Designing a minibinder against a DUF952 protein

The target is a DUF952 domain-containing protein from Umbelopsis, possibly just one domain of it.

Target sequence: MVDQAYLYKIILPDSAFIEQSPASQFEPTPFDVASGFVHLSTAQQTPNTANRFFSSNEAIWVLKIKSAHIASNIKWEMVTHSDDGSNDSFPHLFGTFSVADVADVAKLNKAEDGTWVFPQGWLQ

Starting binder sequence: RALYYYEQFLQFLENNKDEEAREKYKKILKKIEEKYENGKIPEEEAEKALLKYMKEFLKKYPW

The predicted pose of the binder on its target:
Amino acid sequence: MVDQAYLYKIILPDSAFIEQSPASQFEPTPFDVASGFVHLSTAQQTPNTANRFFSSNEAIWVLKIKSAHIASNIKWEMVTHSDDGSNDSFPHLFGTFSVADVADVAKLNKAEDGTWVFPQGWLQ
Amino acid sequence: RALYYYEQFLQFLENNKDEEAREKYKKILKKIEEKYENGKIPEEEAEKALLKYMKEFLKKYPW
Repeated sequence: MVDQAYLYKIILPDSAFIEQSPASQFEPTPFDVASGFVHLSTAQQTPNTANRFFSSNEAIWVLKIKSAHIASNIKWEMVTHSDDGSNDSFPHLFGTFSVADVADVAKLNKAEDGTWVFPQGWLQ
Repeated sequence: RALYYYEQFLQFLENNKDEEAREKYKKILKKIEEKYENGKIPEEEAEKALLKYMKEFLKKYPW
């Protein structure tokens, strides 16, 4: 079992969800629906996921989610990355989360090389 | 709803570095969108088709 205080969801900018009441649930993205689970990442995985799958987007936000609130619905499943063949175990959420589960939001900027910049110490 | 799924998939394809895969799925998406816009398939059928191809794509490019 991986001991992660937070798990992270990369989204396109959308203030409608985060501005709702604490009980309001995150609507799975079309890709989450297609997969059958909500895609999440660890702190260590989030930069590479952002750069692998969101590199051409103009802007992204990252939701920092309290893992204790959703842990019972997470399956850690092995993924082989198509670009380099590396393997990693990703947290797949079979369910969703609420506004109350979100501890923080980062609105990211790109570095000169086109990669996403995270505030120092924000990924925990 | 079908247009939202179409737009999300199209944006996601632009992030994929495999040009052959991008062109393949862009052609598939365009055909689905044209059928929906021309009234040849209902929204529910367009959504199911989009989800089917999204699932196929995610098996090749998972995380």

Every structure and binding change here is a computed prediction that no measurement has confirmed.

Can I make L51Y in the starting design without losing binding? Prediction: no, binding likely drops. L51, in the binder's third helix, rests against target V33 and A34, and tyrosine finds no additional partner. Binder M54 loses touch with target A34, so the ring may crowd this small hydrophobic patch. The starting design remains the reference, the best so far, on which each new design is built.

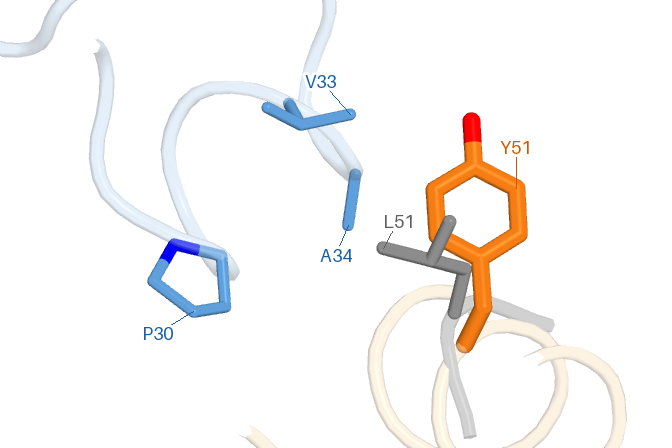
L51Y beside target P30, V33 and A34, with the old side chain gray, the new one orange and target residues blue. The close-ups each come from a single predicted structure, whose polar contacts are dashed; the text counts only contacts that most of the models share.

Does Q8Y tighten or loosen binding? Prediction: it tightens it greatly. In the binder's first helix, Q8 touches only target P30. Tyrosine covers target T29, P30 and F31 and hydrogen bonds to T29, while binder F57 and W63 also come to lie against F31. An aromatic face probably suits the neighboring proline and phenylalanine rings. This design becomes the reference.

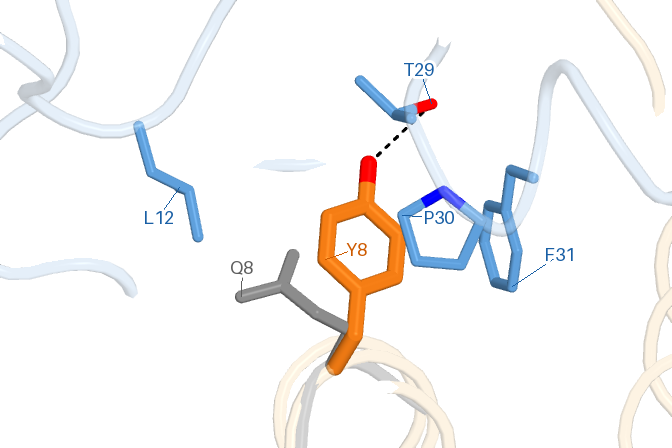
Q8Y with target L12, T29, P30 and F31.

Which way does affinity move with K60L? Prediction: it stays about level. At the end of the third helix, lysine and leucine both merely graze target S82, so the charge presumably matters little. K60 stays.

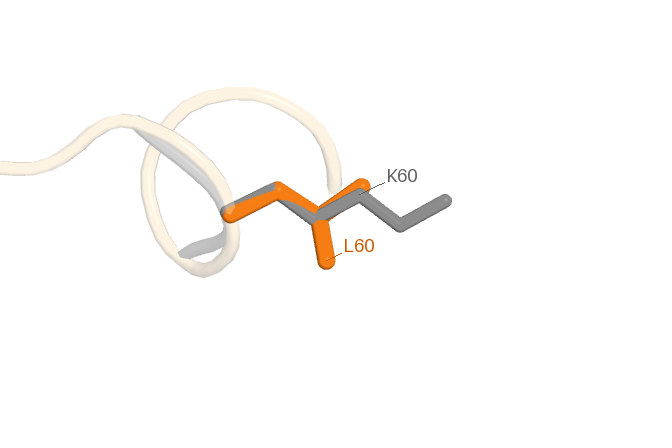
K60L, with no target residue near enough to draw.

Is F57L with L58K a gain, a loss or neutral for binding? Prediction: a large loss. Both original third-helix residues lean on target F31. L57 has no lasting contact, and K58 only brushes target S35 and H39. Stripping hydrophobic cover from F31 is a plausible cause, though the two changes cannot be separated. Neither is kept.

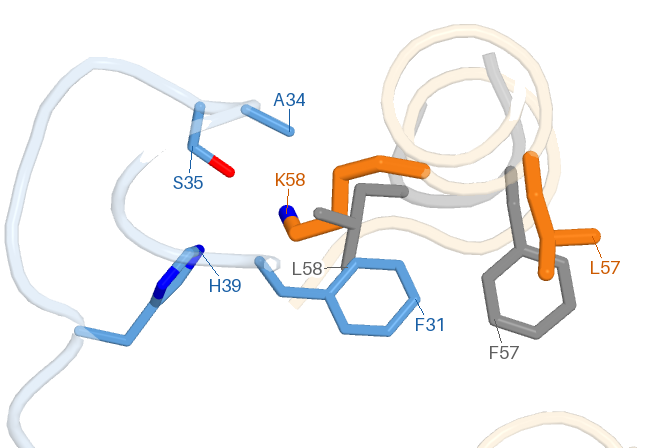
F57L and L58K with target F31, A34, S35 and H39.

Can I make Y8S without giving up binding? Prediction: no, binding should fall. Serine keeps the contact with target P30 but loses T29 and F31. Like the original glutamine, it lacks a broad ring, which supports the idea that this site rewards surface coverage. Y8 stays.

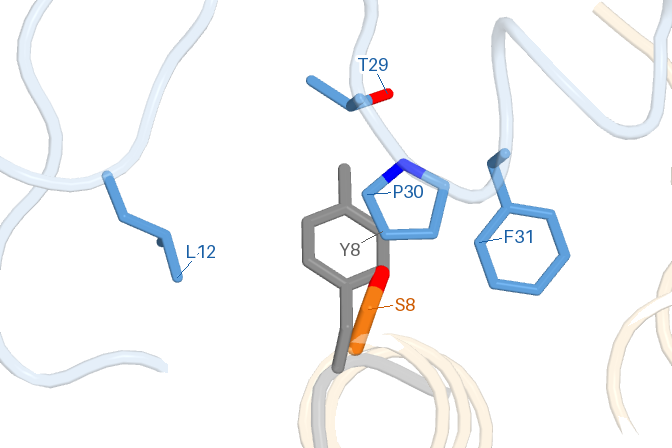
Y8S with target L12, T29, P30 and F31.

With F9Q and L58I, is binding tighter or looser? Prediction: much looser. F9, in the first helix, sits against target F31, which glutamine hardly reaches. I58 keeps leucine's contact with F31 and adds target A34 and S35. The lost ring is the likelier culprit, but neither change is tested alone, and both are dropped.

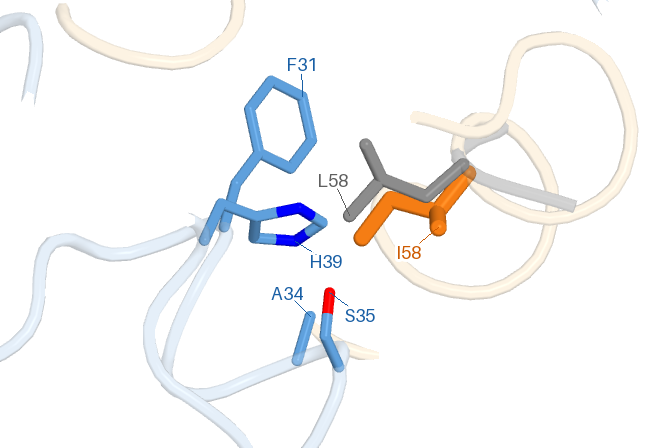
L58I with target F31, A34, S35 and H39.

Where does affinity go with F9W? Prediction: downward. Tryptophan meets target F31 just as phenylalanine does, so the contacts do not explain the decline. The larger ring may fit less comfortably. F9 stays.

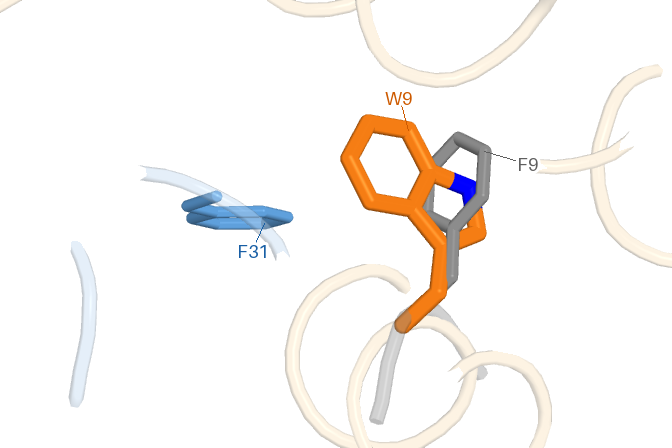
F9W with target F31.

Does E14N count as a gain, a loss or neutral? Prediction: neutral. Both residues at this first-helix position only skim target S56, leaving the charge little apparent role in binding. The reference keeps E14.

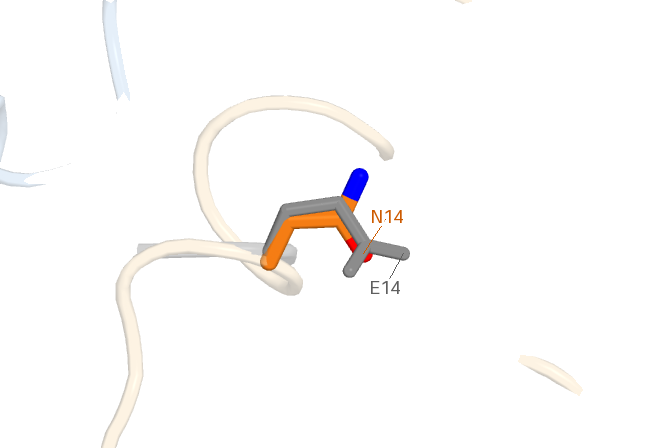
E14N, with no target residue near enough to draw.

Can I combine E14K and M54R without losing binding? Prediction: no, binding likely drops sharply. K14 gives up a marginal contact with target S56. M54, in the third helix, spans target P30, F31 and A34, whereas arginine scarcely touches A34, and binder F9 also slips off F31. A charge on this hydrophobic patch probably does more harm than the change at position 14, although the pair cannot prove it. Both are discarded.

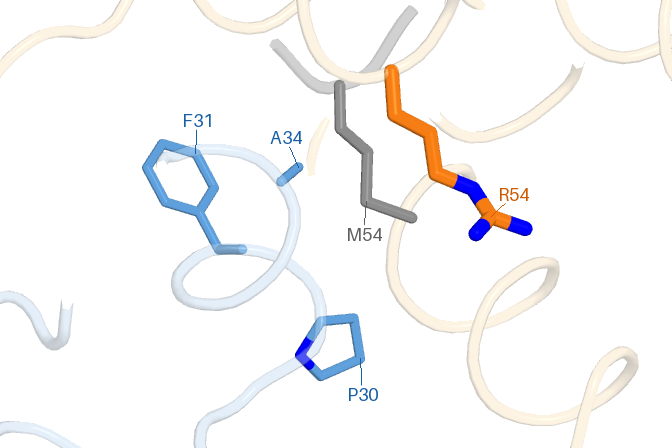
M54R with target P30, F31 and A34.

Do F9T and F57L together tighten or loosen binding? Prediction: they loosen it greatly. Both phenylalanines touch target F31, and neither smaller replacement stays in contact with the target. F31 again appears to need its cover, though each ring's share is unknown. The reference is unchanged.

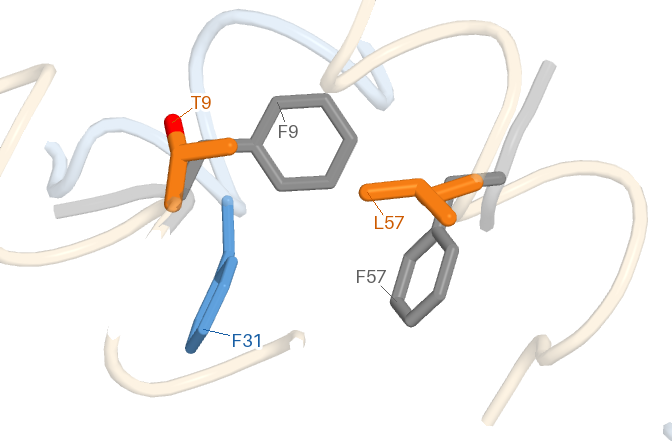
F9T and F57L with target F31.

Which way does affinity move with N15S and Y61F? Prediction: upward. N15, in the first helix, hydrogen bonds to the backbone of target F53, S55 and S56, and to N57. Serine keeps the S55 and S56 backbone bonds and adds another to S56, while binder Q11 now bonds to target S56 and N57. In the binder's tail loop, F61 touches target S82 as tyrosine did. A smaller polar residue may nestle better against the target's loop, but the credit belongs to the pair, which enters the reference.

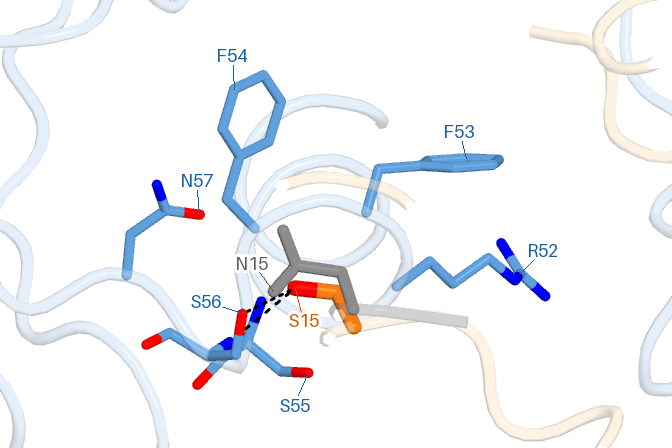
N15S with target R52, F53, F54, S55, S56 and N57.

On this new reference, is F9W a gain, a loss or neutral? Prediction: a loss. Tryptophan still touches target F31, but binder Q11 and S15 each lose a hydrogen bond to target S56. The extra bulk may nudge the first helix out of place. F9 is retained.

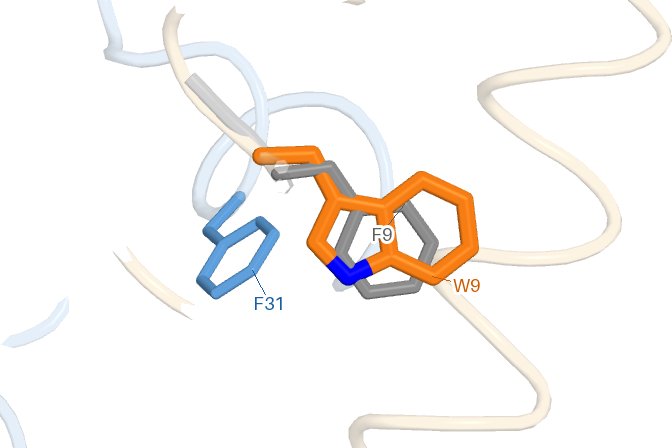
F9W with target F31.

Can I make L58Y without sacrificing binding? Prediction: yes, binding should hold steady. Tyrosine trades leucine's contact with target F31 for target S35, F37 and H39, while binder Y8 loses its hydrogen bond to target T29. Gains and losses seem to cancel, and the reference keeps L58.

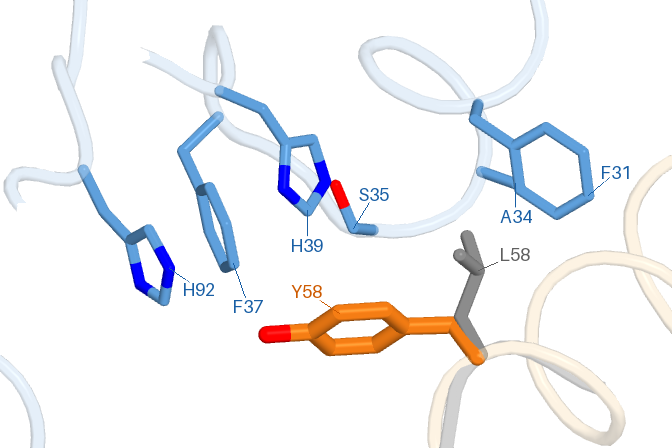
L58Y with target F31, A34, S35, F37, H39 and H92.

With F12R, is binding tightened or loosened? Prediction: tightened. Binder F12, in the first helix, lies against target F31, F53 and F54. Arginine preserves those contacts and adds hydrogen bonds to target N57 and the F53 backbone. Its long stem can cover rings while its tip reaches polar partners, which probably explains the gain. Binder Y8's bond to target T29 disappears, suggesting that it is dispensable. R12 joins the reference.

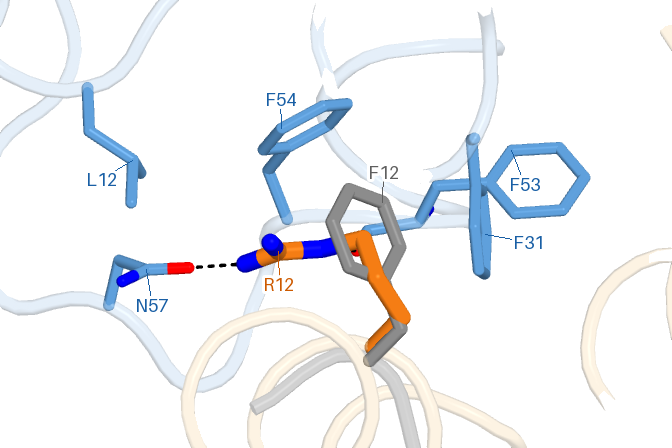
F12R with target L12, F31, F53, F54 and N57.

What does F9Y do to affinity? Prediction: it lowers it. Tyrosine keeps the contact with target F31, and the contacts offer no explanation. As with tryptophan, anything added to phenylalanine may be too much for the space. F9 stays.

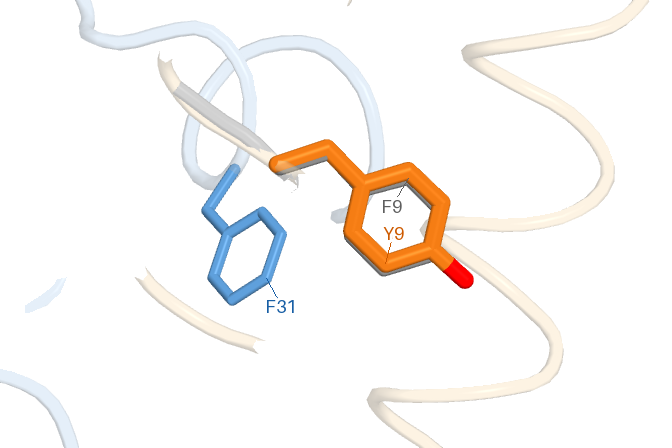
F9Y with target F31.

Is R12I a gain, a loss or neutral? Prediction: a loss. Isoleucine still touches target F31, F53 and F54, but its side chain cannot form arginine's hydrogen bonds. Together with the phenylalanine result, this suggests that hydrophobic contact alone does not get the most from the site. R12 stays.

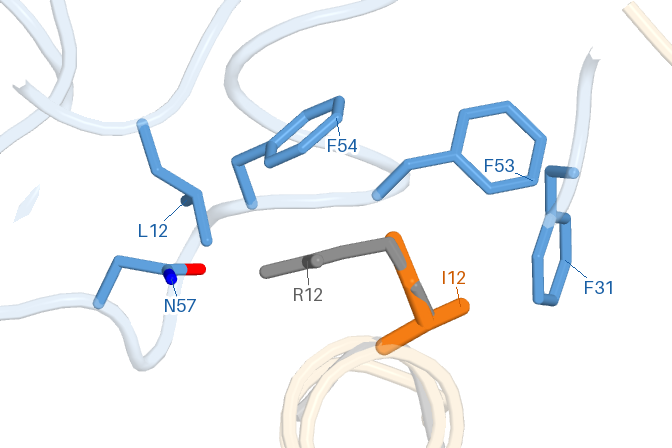
R12I with target L12, F31, F53, F54 and N57.

Can I pair L58H with F61I without losing binding? Prediction: no, binding should fall steeply. H58 keeps leucine's contact with target F31 and adds a hydrogen bond to target H39. Position 61 shifts from target S82 to F53, and binder M54 loses target A34. Burying a polar histidine or removing the tail's phenyl ring could be costly, but the contacts do not settle it. Neither change is kept.

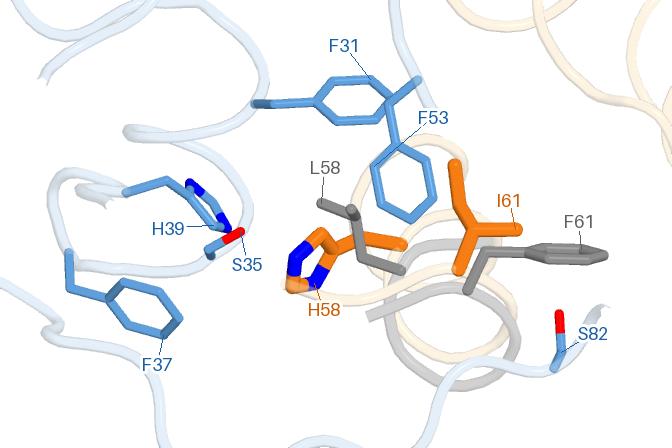
L58H and F61I with target F31, S35, F37, H39, F53 and S82.

Does W63Q tighten or loosen binding? Prediction: seemingly neither. The binder's terminal tryptophan touches target F31, H39, T49, F53 and F90, and its backbone hydrogen bonds to H39 and H92. Glutamine keeps only F31 and F53. Binder R12 also loses its hydrogen bonds, while Y8 regains its bond to target T29 and S15 adds one to target S56. These contacts do not readily account for the level result, a reminder that a well-connected residue can be replaceable. W63 stays.

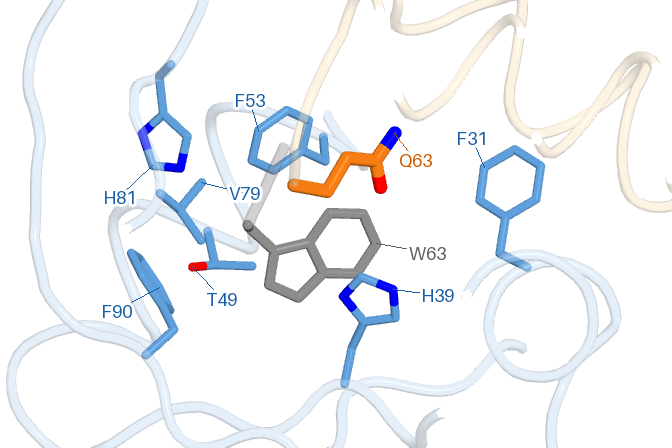
W63Q with target F31, H39, T49, F53, V79, H81 and F90.

The best design overall carries Q8Y, F12R, N15S and Y61F. It is predicted to bind far better than the starting design, with a confidently modelled interface.

Final binder sequence: RALYYYEYFLQRLESNKDEEAREKYKKILKKIEEKYENGKIPEEEAEKALLKYMKEFLKKFPW

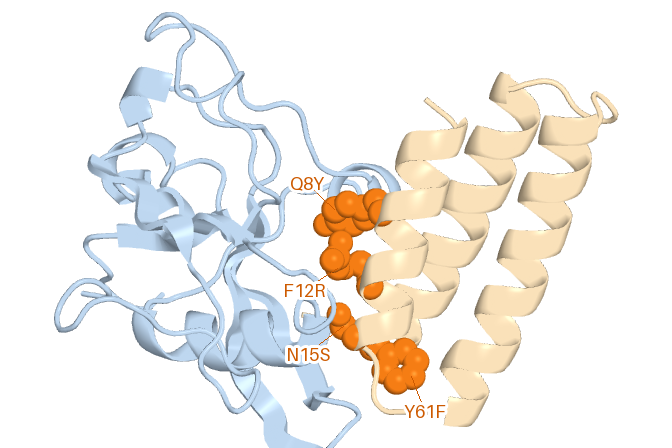
The final complex, with the target pale blue, the binder pale orange and side chains that differ from the start as orange spheres.

The predictions favor a binder that surrounds target P30 and F31 with aromatic and hydrophobic side chains. That means tyrosine at binder position 8 and phenylalanine at 9, supported by M54, F57 and L58, with L51 against target V33 and A34. Along target F53 to N57, they favor packing combined with hydrogen bonds: arginine at binder position 12, and serine at 15, which is tested only together with F61. Binder positions 14, 60 and 63 tolerate the substitutions tried, and 58 accepts tyrosine.

The predictions argue against larger rings at binder position 9, tyrosine at 51, serine at 8 and isoleucine at 12. The largest predicted losses all come from paired changes that put a smaller, polar or charged side chain into the binder's hydrophobic cover over target F31, so that cover is the part to protect.